User: The target is an ANTAR domain-containing protein from Streptomyces: MGADPAERTANPDVTGELRGAPPHAHRLEAETQAQMRAEITQLRQALSSRTVIGQAQGMLMALAACSADEAWDVLVEVSQRTNIKLREVAAALVAAAGGNELPASVRVPLRQSVRRVRNAG

The starting design is an 88-residue minibinder: PIDMAALFGEVASLLVNGEEEEARRIFERAFRENKKNLGELFKIFFPDDVGPDEDLSAERAFEIILKHPDVSRNIYRRAKKLASEASQ

Co-folded model of the target and the binder:
Amino acid sequence: MGADPAERTANPDVTGELRGAPPHAHRLEAETQAQMRAEITQLRQALSSRTVIGQAQGMLMALAACSADEAWDVLVEVSQRTNIKLREVAAALVAAAGGNELPASVRVPLRQSVRRVRNAG
Amino acid sequence: PIDMAALFGEVASLLVNGEEEEARRIFERAFRENKKNLGELFKIFFPDDVGPDEDLSAERAFEIILKHPDVSRNIYRRAKKLASEASQ
């Protein structure tokens, strides 16, 4: 089952920073906090995934410091460039975290895709 | 084969808790013992720091980790979340 993105707003992270700042500073701080809460929620969902694709997304989000959408784009791009199925690319990444050698065919495409998402951020 | 997730989790936890010297010792030892696989992972996840044909040393690899504290923070959060789920 694909992720249910509507659930990413169901339990917002409460940091205790609500109001009281000047309007301009409050708006900028609130926007930054909302972005951080959304990213944390997406990371939690990806890390909790029981599917290999979700697990690979969580790995990419942690190691490449990217968003869940960027992690998806990395997996799709590598799959398209290698003609390896998306699930198989994801499985190779998850296996590499367990100490197995990453297949040579995905190393260059993966490096290039990670570089692109890091530079876009 | 080495459990790279356990290694990076331990190193990240030590760094988040301010134990840099212990993190370095553990990481550099593990890196030297697994240089091929860890070198390839570094080429993938730190592409602006590691050349595609670079013979990355353990010492430089640890300096790269220190240069990217956002990565250690993200790994630490992942490890805590997984540990919390396992106690459910």
């Amino acid at each position: 089952m694909g992720a249910d993105p509507a659930e990413r707003t169901a339990n917002p992270d409460v940091t205790g920073e609500l109001r009281g700042a000047p309007p301009h500073a409050h708006r900028l701080e609130a926007e930054t906090q909302a972005q951080m809460r959304a990213e944390i929620t997406q990371l939690r969902q990806a890390l909790s995934s029981r599917t290999v694709i979700g697990q690979a997304q969580g790995m990419l989000m942690a190691l490449a410091a990217c968003s869940a959408d960027e992690a998806w784009d990395v997996l799709v791009e590598v799959s398209q460039r290698t003609n390896i199925k998306l699930r198989e690319v994801a499985a190779a990444l998850v296996a590499a975290a367990g100490g197995n050698e990453l297949p040579a065919s995905v190393r260059v495409p993966l490096r290039q895709s990670v570089r692109r998402v890091r530079n876009a951020g | 084969p080495i459990d790279m997730a356990a290694l990076f989790g331990e190193v990240a936890s030590l760094l988040v808790n301010g134990e840099e010297e212990e993190a370095r010792r553990i990481f550099e030892r593990a890196f030297r013992e697994n240089k091929k696989n860890l070198g390839e992972l570094f080429k993938i996840f730190f592409p602006d720091d590691v050349g595609p044909d670079e013979d990355l040393s353990a010492e430089r690899a640890f300096e790269i980790i220190l240069k990217h504290p956002d990565v250690s923070r993200n790994i630490y959060r992942r490890a805590k979340k997984l540990a919390s789920e396992a106690s459910q």

Where does it sit?

Model: It covers a mostly helical site. Binder I44 and F45 meet a nonpolar patch that includes target M59, L60, L63 and L110, and the loop after them runs past target R111 and R115. The binder's N-terminus lies by target A97 and G99, and its fifth helix by target A62 and L63. All structures and binding effects here are computed, not measured.

User: Binder I2 grazes target G98 and G99, while binder F45 rests on target M59, L60 and L63 and hydrogen-bonds through its backbone to R118. True or false: I2->K/F45->Y weakens binding.

Model: True, predicted binding becomes far weaker, with no reliable pose. Tyrosine's hydroxyl may be hard to bury in that nonpolar patch, though the lysine could also contribute.

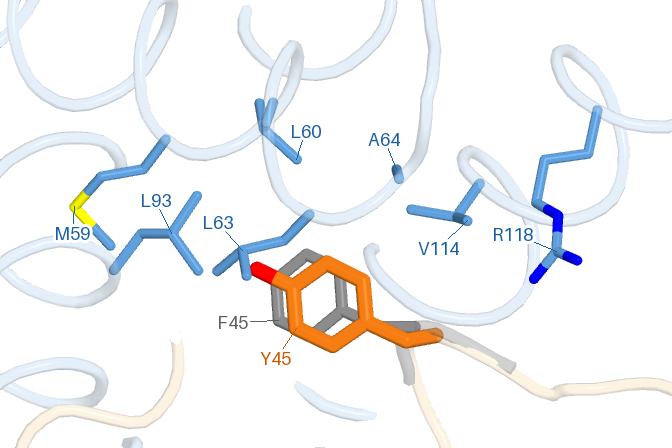
F45->Y near target M59, L60 and L63, with the old side chain gray, the new one orange and target residues blue. Each close-up shows one of several predicted models, with close polar atoms joined by dashes; a bond that most other predictions lack is treated as absent in the text.

User: Binder P1 touches target G99, and binder R78 touches target L47. Statement: P1->S/R78->M would impair recognition. True?

Model: Not true; recognition is predicted to improve, and this becomes the running best. Binder S1 only brushes target G98 and G99, while M78 settles against target A62. An uncharged side chain may suit that nonpolar neighbor, but neither mutation is tested alone.

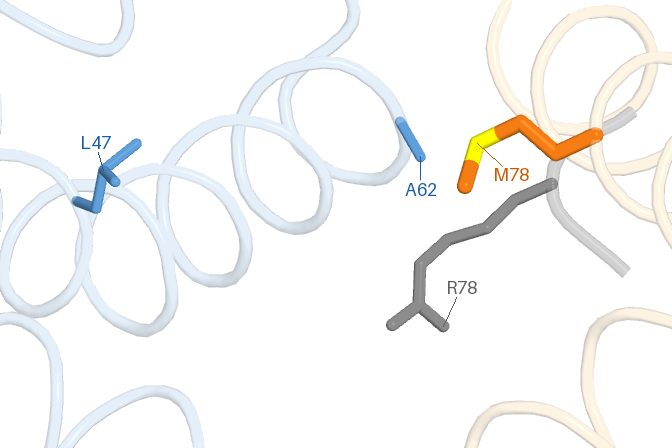
R78->M with target L47 and A62.

User: Binder F45 sits in the nonpolar patch, P52 leans on target R111, and binder I64 has no lasting target contact. Does F45->M/P52->E/I64->L help or hurt?

Model: It hurts badly in the prediction, and no dependable pose emerges. Flexible methionine may fill the patch less well than a flat ring, and losing proline may loosen the loop.

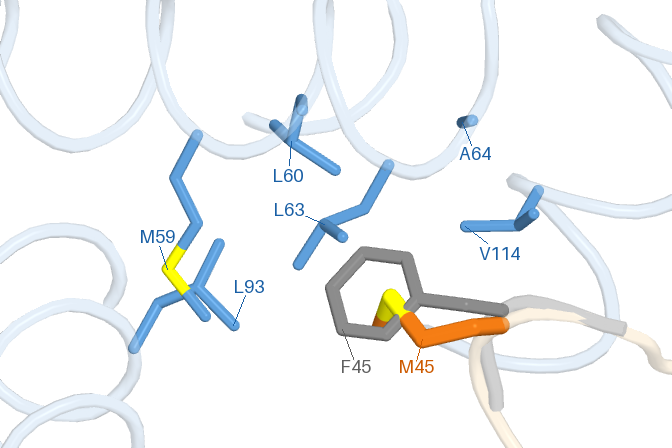
F45->M, laid onto the earlier pose, near target M59, L60, L63 and L93.

User: Binder M4 contacts target A97, and binder S72 has no steady partner. Would M4->P/S72->T be a stronger or a weaker candidate?

Model: Stronger, the prediction suggests, so both mutations carry forward. Binder P4 lies against target A97, G98 and G99, and binder A5 gains a backbone-to-backbone hydrogen bond with target A97. Binder N74 picks up contact with target A62, while T72 still lacks a partner. Proline may steady the start of the first helix for that backbone pairing, though threonine could act indirectly.

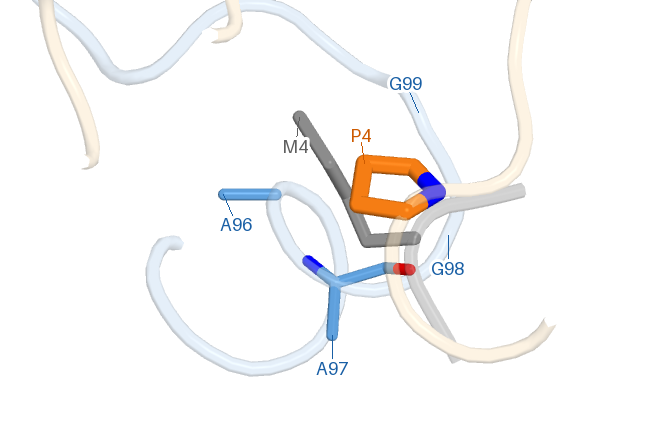
M4->P by target A97, G98 and G99, with the old binder laid onto the new pose.

User: Binder I44 nestles among target R107, L110 and R111, and binder G51 skims R111. Say whether I44->Y/G51->Y raises binding.

Model: It doesn't; predicted binding falls sharply, leaving no trustworthy pose. Tyrosine may be too bulky at 44, or the loop may need glycine's small size at 51.

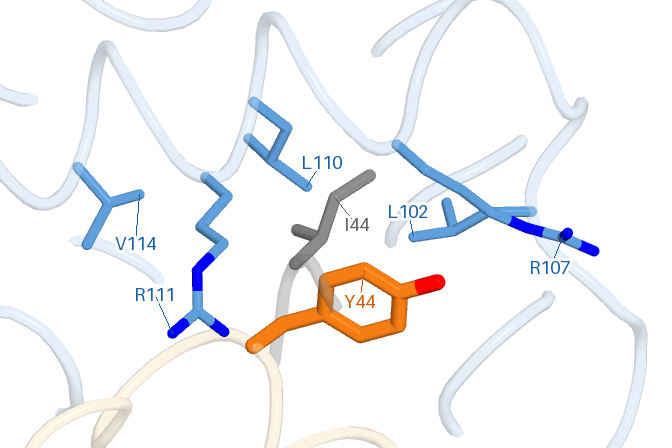
I44->Y among target R107, L110 and R111.

User: Binder I44 keeps those contacts, while M78 now has no steady one. What happens to binding with I44->V/M78->R?

Model: It is predicted to deteriorate greatly, and the binder cannot be placed with confidence. Valine trims a carbon and arginine restores a charge. The charge may be unwelcome here, but no contacts are available to divide the blame.

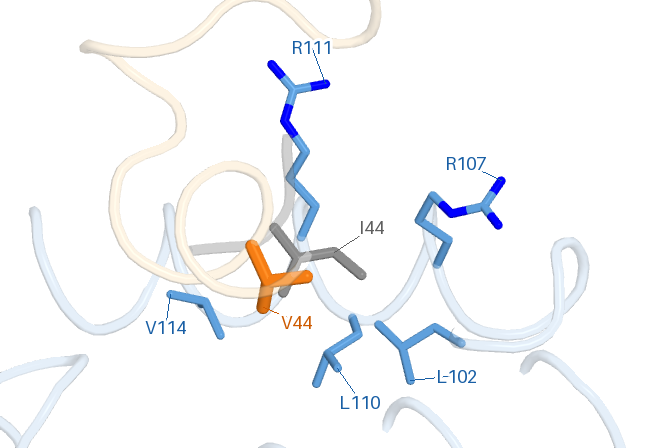
I44->V near target L102, R107 and L110.

User: Binder S1 brushes target G99, and binder P4 covers target A97 through G99. True or false: S1->D/P4->E makes a weaker binder.

Model: True, it is modelled as weaker. Binder D1 has no stable contact, and binder P47 loses its contact with target R118. Binder E4 touches target A97 and hydrogen-bonds to the backbones of A97 and G99. Those bonds may not repay the loss of proline's rigidity and close fit.

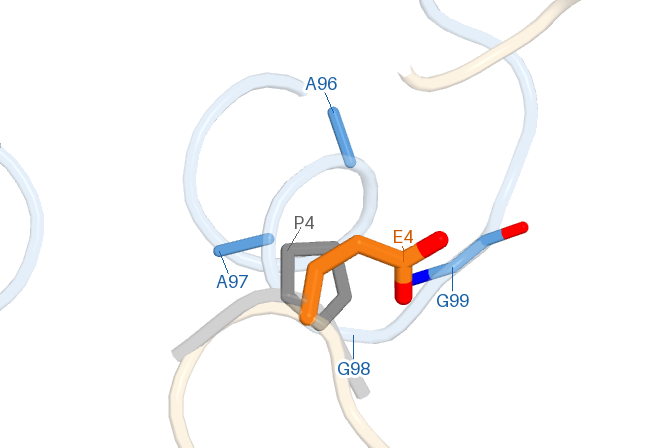
P4->E by target A97 and G99, with the old binder laid onto the new pose.

User: Binder G51 skims target R111, and binder E85 has no regular partner. Statement: G51->A/E85->R would impair recognition. True?

Model: Not true; predicted recognition stays steady, and the running best stands. Binder A51 still skims target R111, R85 just reaches target L47 and S48, and binder E40 loses contact with target R107. Both mutated positions seem peripheral enough to accept these side chains.

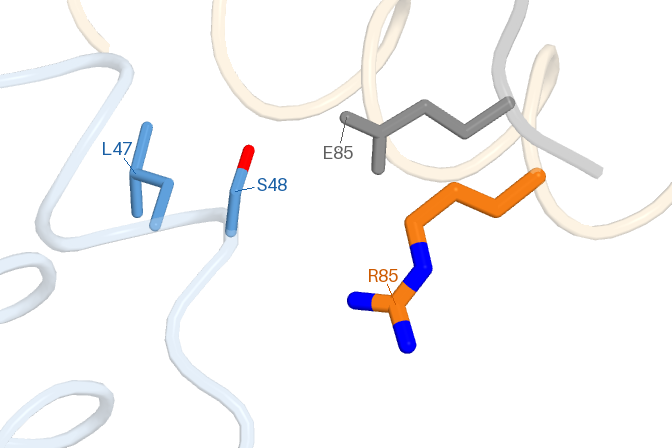
E85->R near target L47 and S48.

User: Binder K43 and P47 both make backbone hydrogen bonds to target R111, and the proline lies against target R111, V114, R115 and R118. Does K43->Q/P47->F help or hurt?

Model: It hurts predicted binding severely. The pose shifts: binder Q43 loses the hydrogen bond, and F47 keeps target R111 and R115 but not V114 or R118. Binder A5 also parts from target A97, although E40 gains a salt bridge to target R107. The larger ring may lever the binder out of place.

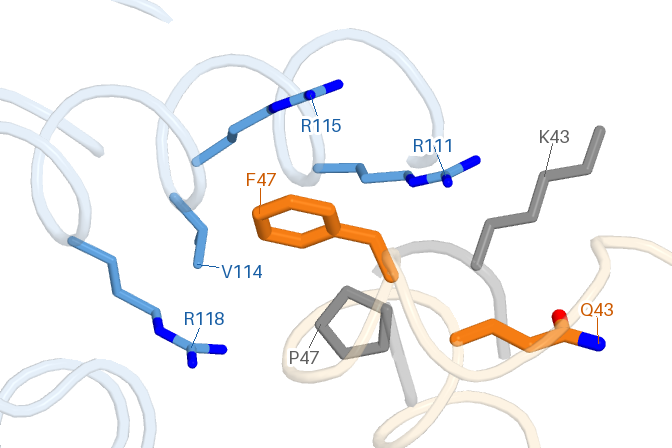
K43->Q/P47->F with target R111, V114, R115 and R118.

User: The backbone of binder V50 hydrogen-bonds to target R111, and binder P52 rests on the same arginine. Would V50->Q/P52->K be stronger or weaker?

Model: Far weaker, by prediction, with no convincing pose. Lysine may repel the arginine, and replacing proline may unsettle the loop that presents its backbone to it.

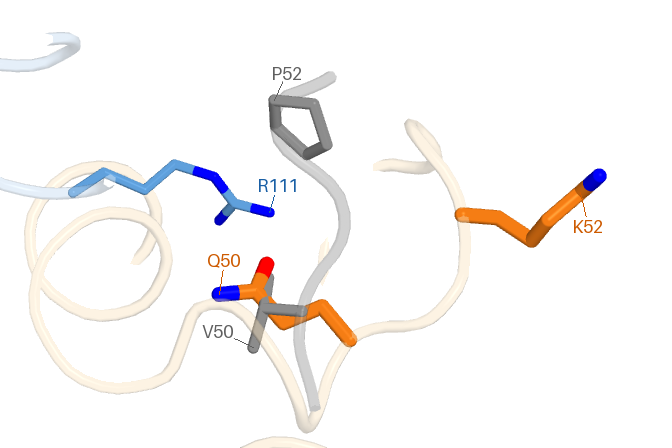
V50->Q/P52->K, laid onto the earlier pose, beside target R111.

User: Binder N37 grazes target G99 and E101, I44 contacts target R107, L110 and R111, and binder D70 grazes target A65. Say whether N37->V/I44->V/D70->E raises binding.

Model: It does in the prediction, giving a new running best. Binder V37 sits against target G99, V44 keeps target L110, and E70 only skims target A65 and R118. Binder K36 now reaches target E101, and F45 adds target L93. The third helix may seat more snugly. Since I44->V also appears in an earlier, much poorer variant, the accompanying mutations seem to matter.

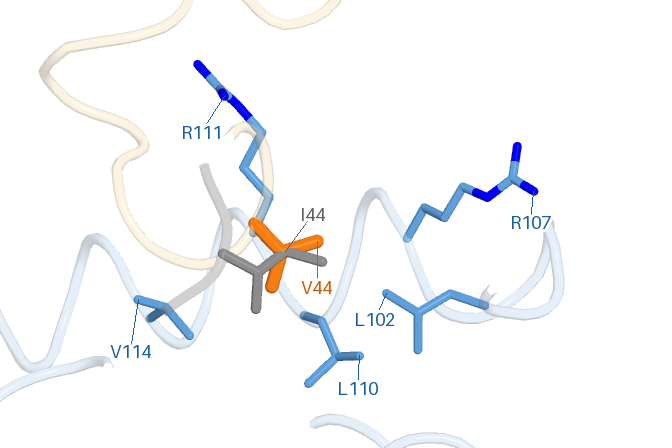
I44->V with target R107, L110 and R111.

User: Binder I2 brushes target G98 and G99, and binder K36 forms a salt bridge with target E101. What happens with I2->V/K36->E?

Model: Binding is expected to stay level, so neither is kept. Binder V2 makes the same light contacts, E36 puts a like charge near target E101, and binder P47 gains a backbone hydrogen bond to target R115. The salt bridge may be worth little, as is common for water-exposed pairs.

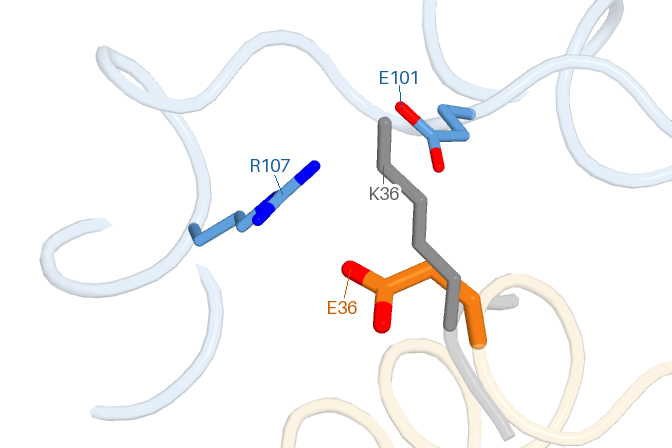
K36->E near target E101 and R107.

User: Binder V37 touches target G99, V71 touches target L63, and M78 lightly meets target G58 and A62. True or false: V37->R/V71->L/M78->L weakens binding.

Model: True, modelled binding is much weaker. Binder R37 hydrogen-bonds to the backbone of target G99, L71 stays on target L63, and L78 turns to target L43 and L47. Meanwhile binder P4, K36 and F45 lose target G98, E101 and M59, respectively. The new contacts may come at the cost of the central fit.

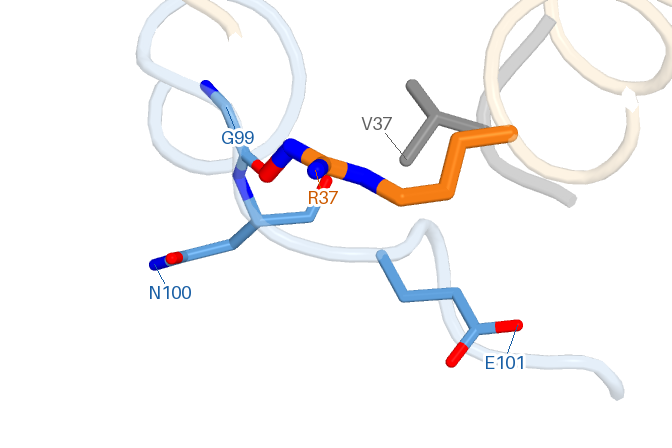
V37->R beside target G99, N100 and E101.

User: Binder L41 skims target A96 and L102, and binder M78 skims target G58 and A62. Statement: L41->I/M78->R would impair recognition. True?

Model: True, predicted recognition is impaired. Binder I41 grazes only target A96, R78 presses on target G58, and binder N74 loses its hydrogen bond to the backbone of target A62. Arginine may disturb the fifth helix there, in keeping with the earlier swaps between methionine and arginine, though none isolates it.

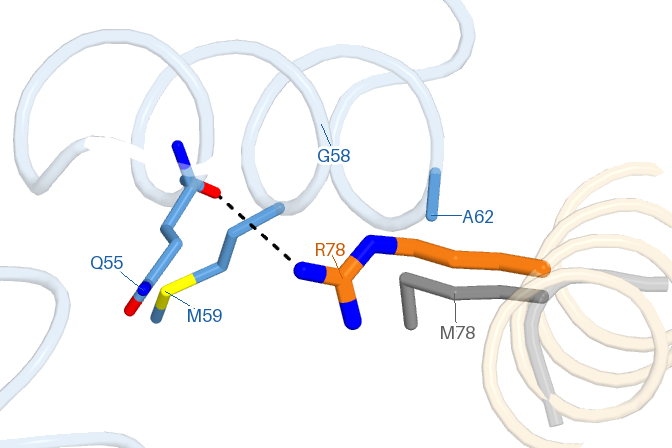
M78->R near target Q55, G58, M59 and A62.

User: Binder D3 is in slight contact with target A97 and G98, and binder F46 lies against target R118. Does D3->S/F46->V help or hurt?

Model: It is predicted to hurt greatly, and no reliable pose remains. Valine cannot offer arginine a broad aromatic face, which may explain the loss, although the aspartate could also stabilize the start of the first helix.

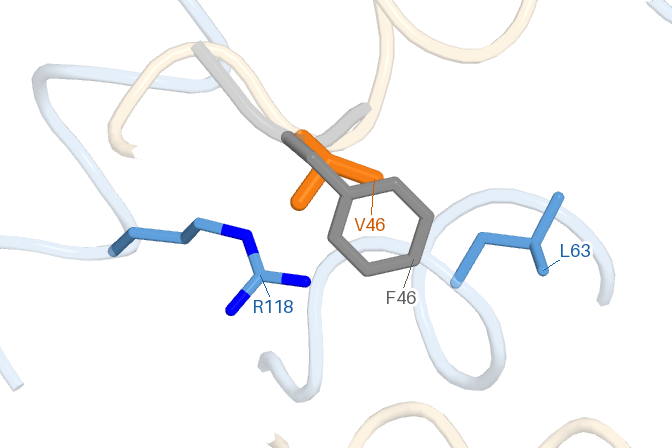
F46->V, laid onto the earlier pose, with target L63 and R118.

User: Binder I2 still brushes target G98 and G99, and binder K81 has no steady contact. Would I2->V/K81->H be stronger or weaker?

Model: Neither; it is modelled as equivalent and is not carried forward. Binder V2 remains marginal, H81 touches target L47 and hydrogen-bonds to S48, and the backbone of binder P47 bonds to target R115. Extra contacts at the rim apparently add little.

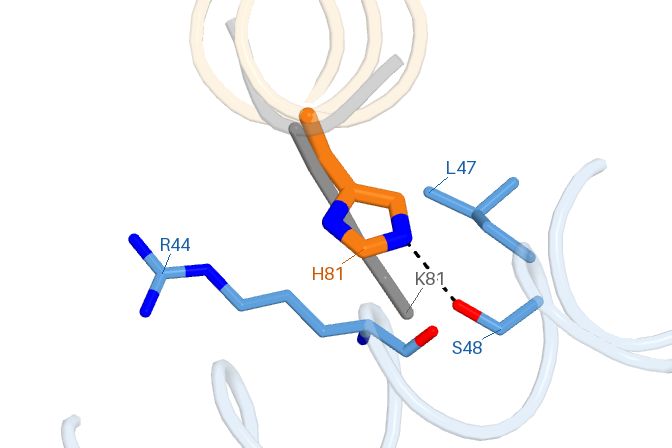
K81->H near target R44, L47 and S48, with the old binder laid onto the new pose.

User: Binder E40 rests on target R107, V44 rests on target L110, and binder E85 has no lasting partner. Say whether E40->H/V44->I/E85->W raises binding.

Model: It doesn't; computed binding drops steeply. Yet binder H40 hydrogen-bonds to target R107, I44 reaches target L102 and L110, and W85 meets target S48. These contacts do not explain the drop.

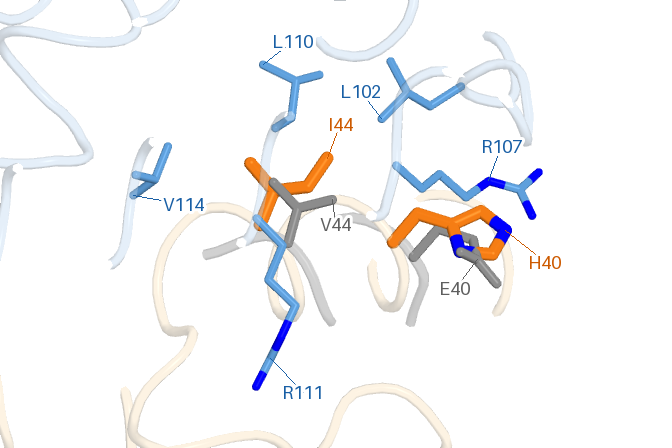
E40->H/V44->I with target L102, R107 and L110.

User: Binder E28 makes no steady target contact, and K43 bonds through its backbone to target R111. What happens with E28->L/K43->A?

Model: Predicted binding stays about level, and the running best is unchanged. Binder L28 finds no partner, E40 comes near the like charge of target E101, and binder A43 keeps the hydrogen bond. The lysine side chain is probably dispensable because the backbone makes that bond.

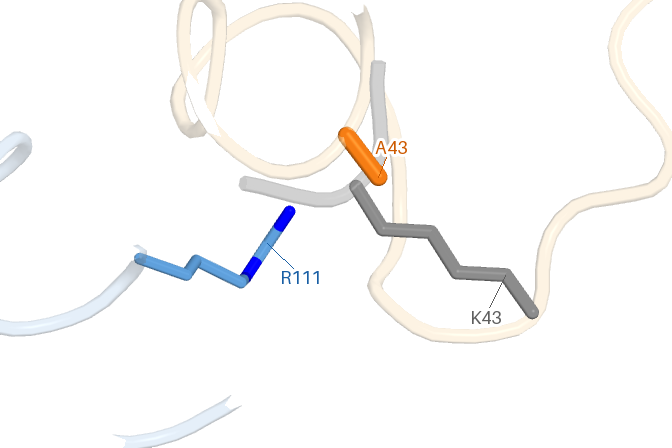
K43->A beside target R111.

User: Which design is best overall?

Model: The one carrying P1->S/M4->P/N37->V/I44->V/D70->E/S72->T/R78->M: SIDPAALFGEVASLLVNGEEEEARRIFERAFRENKKVLGELFKVFFPDDVGPDEDLSAERAFEIILKHPEVTRNIYRMAKKLASEASQ

It is predicted to bind far better than the start, and its interface is modelled with confidence.

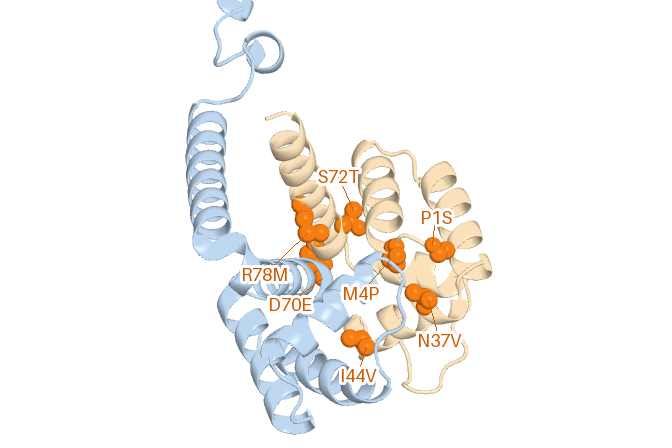
The final complex, with the target pale blue, the binder pale orange and side chains that differ from the start as orange spheres.

User: What does this target want from a binder?

Model: The predictions favor a nonpolar center: binder F45 on target M59, L60, L63 and L93, a compact aliphatic residue at 44 on target L110, and binder V71 and I75 on target L63. Next to it, they favor a loop fitted to the target's arginines. The backbones of binder 43, 47 and 50 bond to target R111, binder D48 pairs with target R115, and binder F46 lies on target R118. Binder P4, the A5 backbone and V37 suit target A97 through G99, and methionine fares better than arginine at binder 78.

They disfavor variants that replace binder F45, F46, P47 or P52, or put tyrosines at 44 and 51, although grouped mutations leave individual blame uncertain. Added contacts at the rim bring no dependable predicted gain, so preserving the central fit comes first.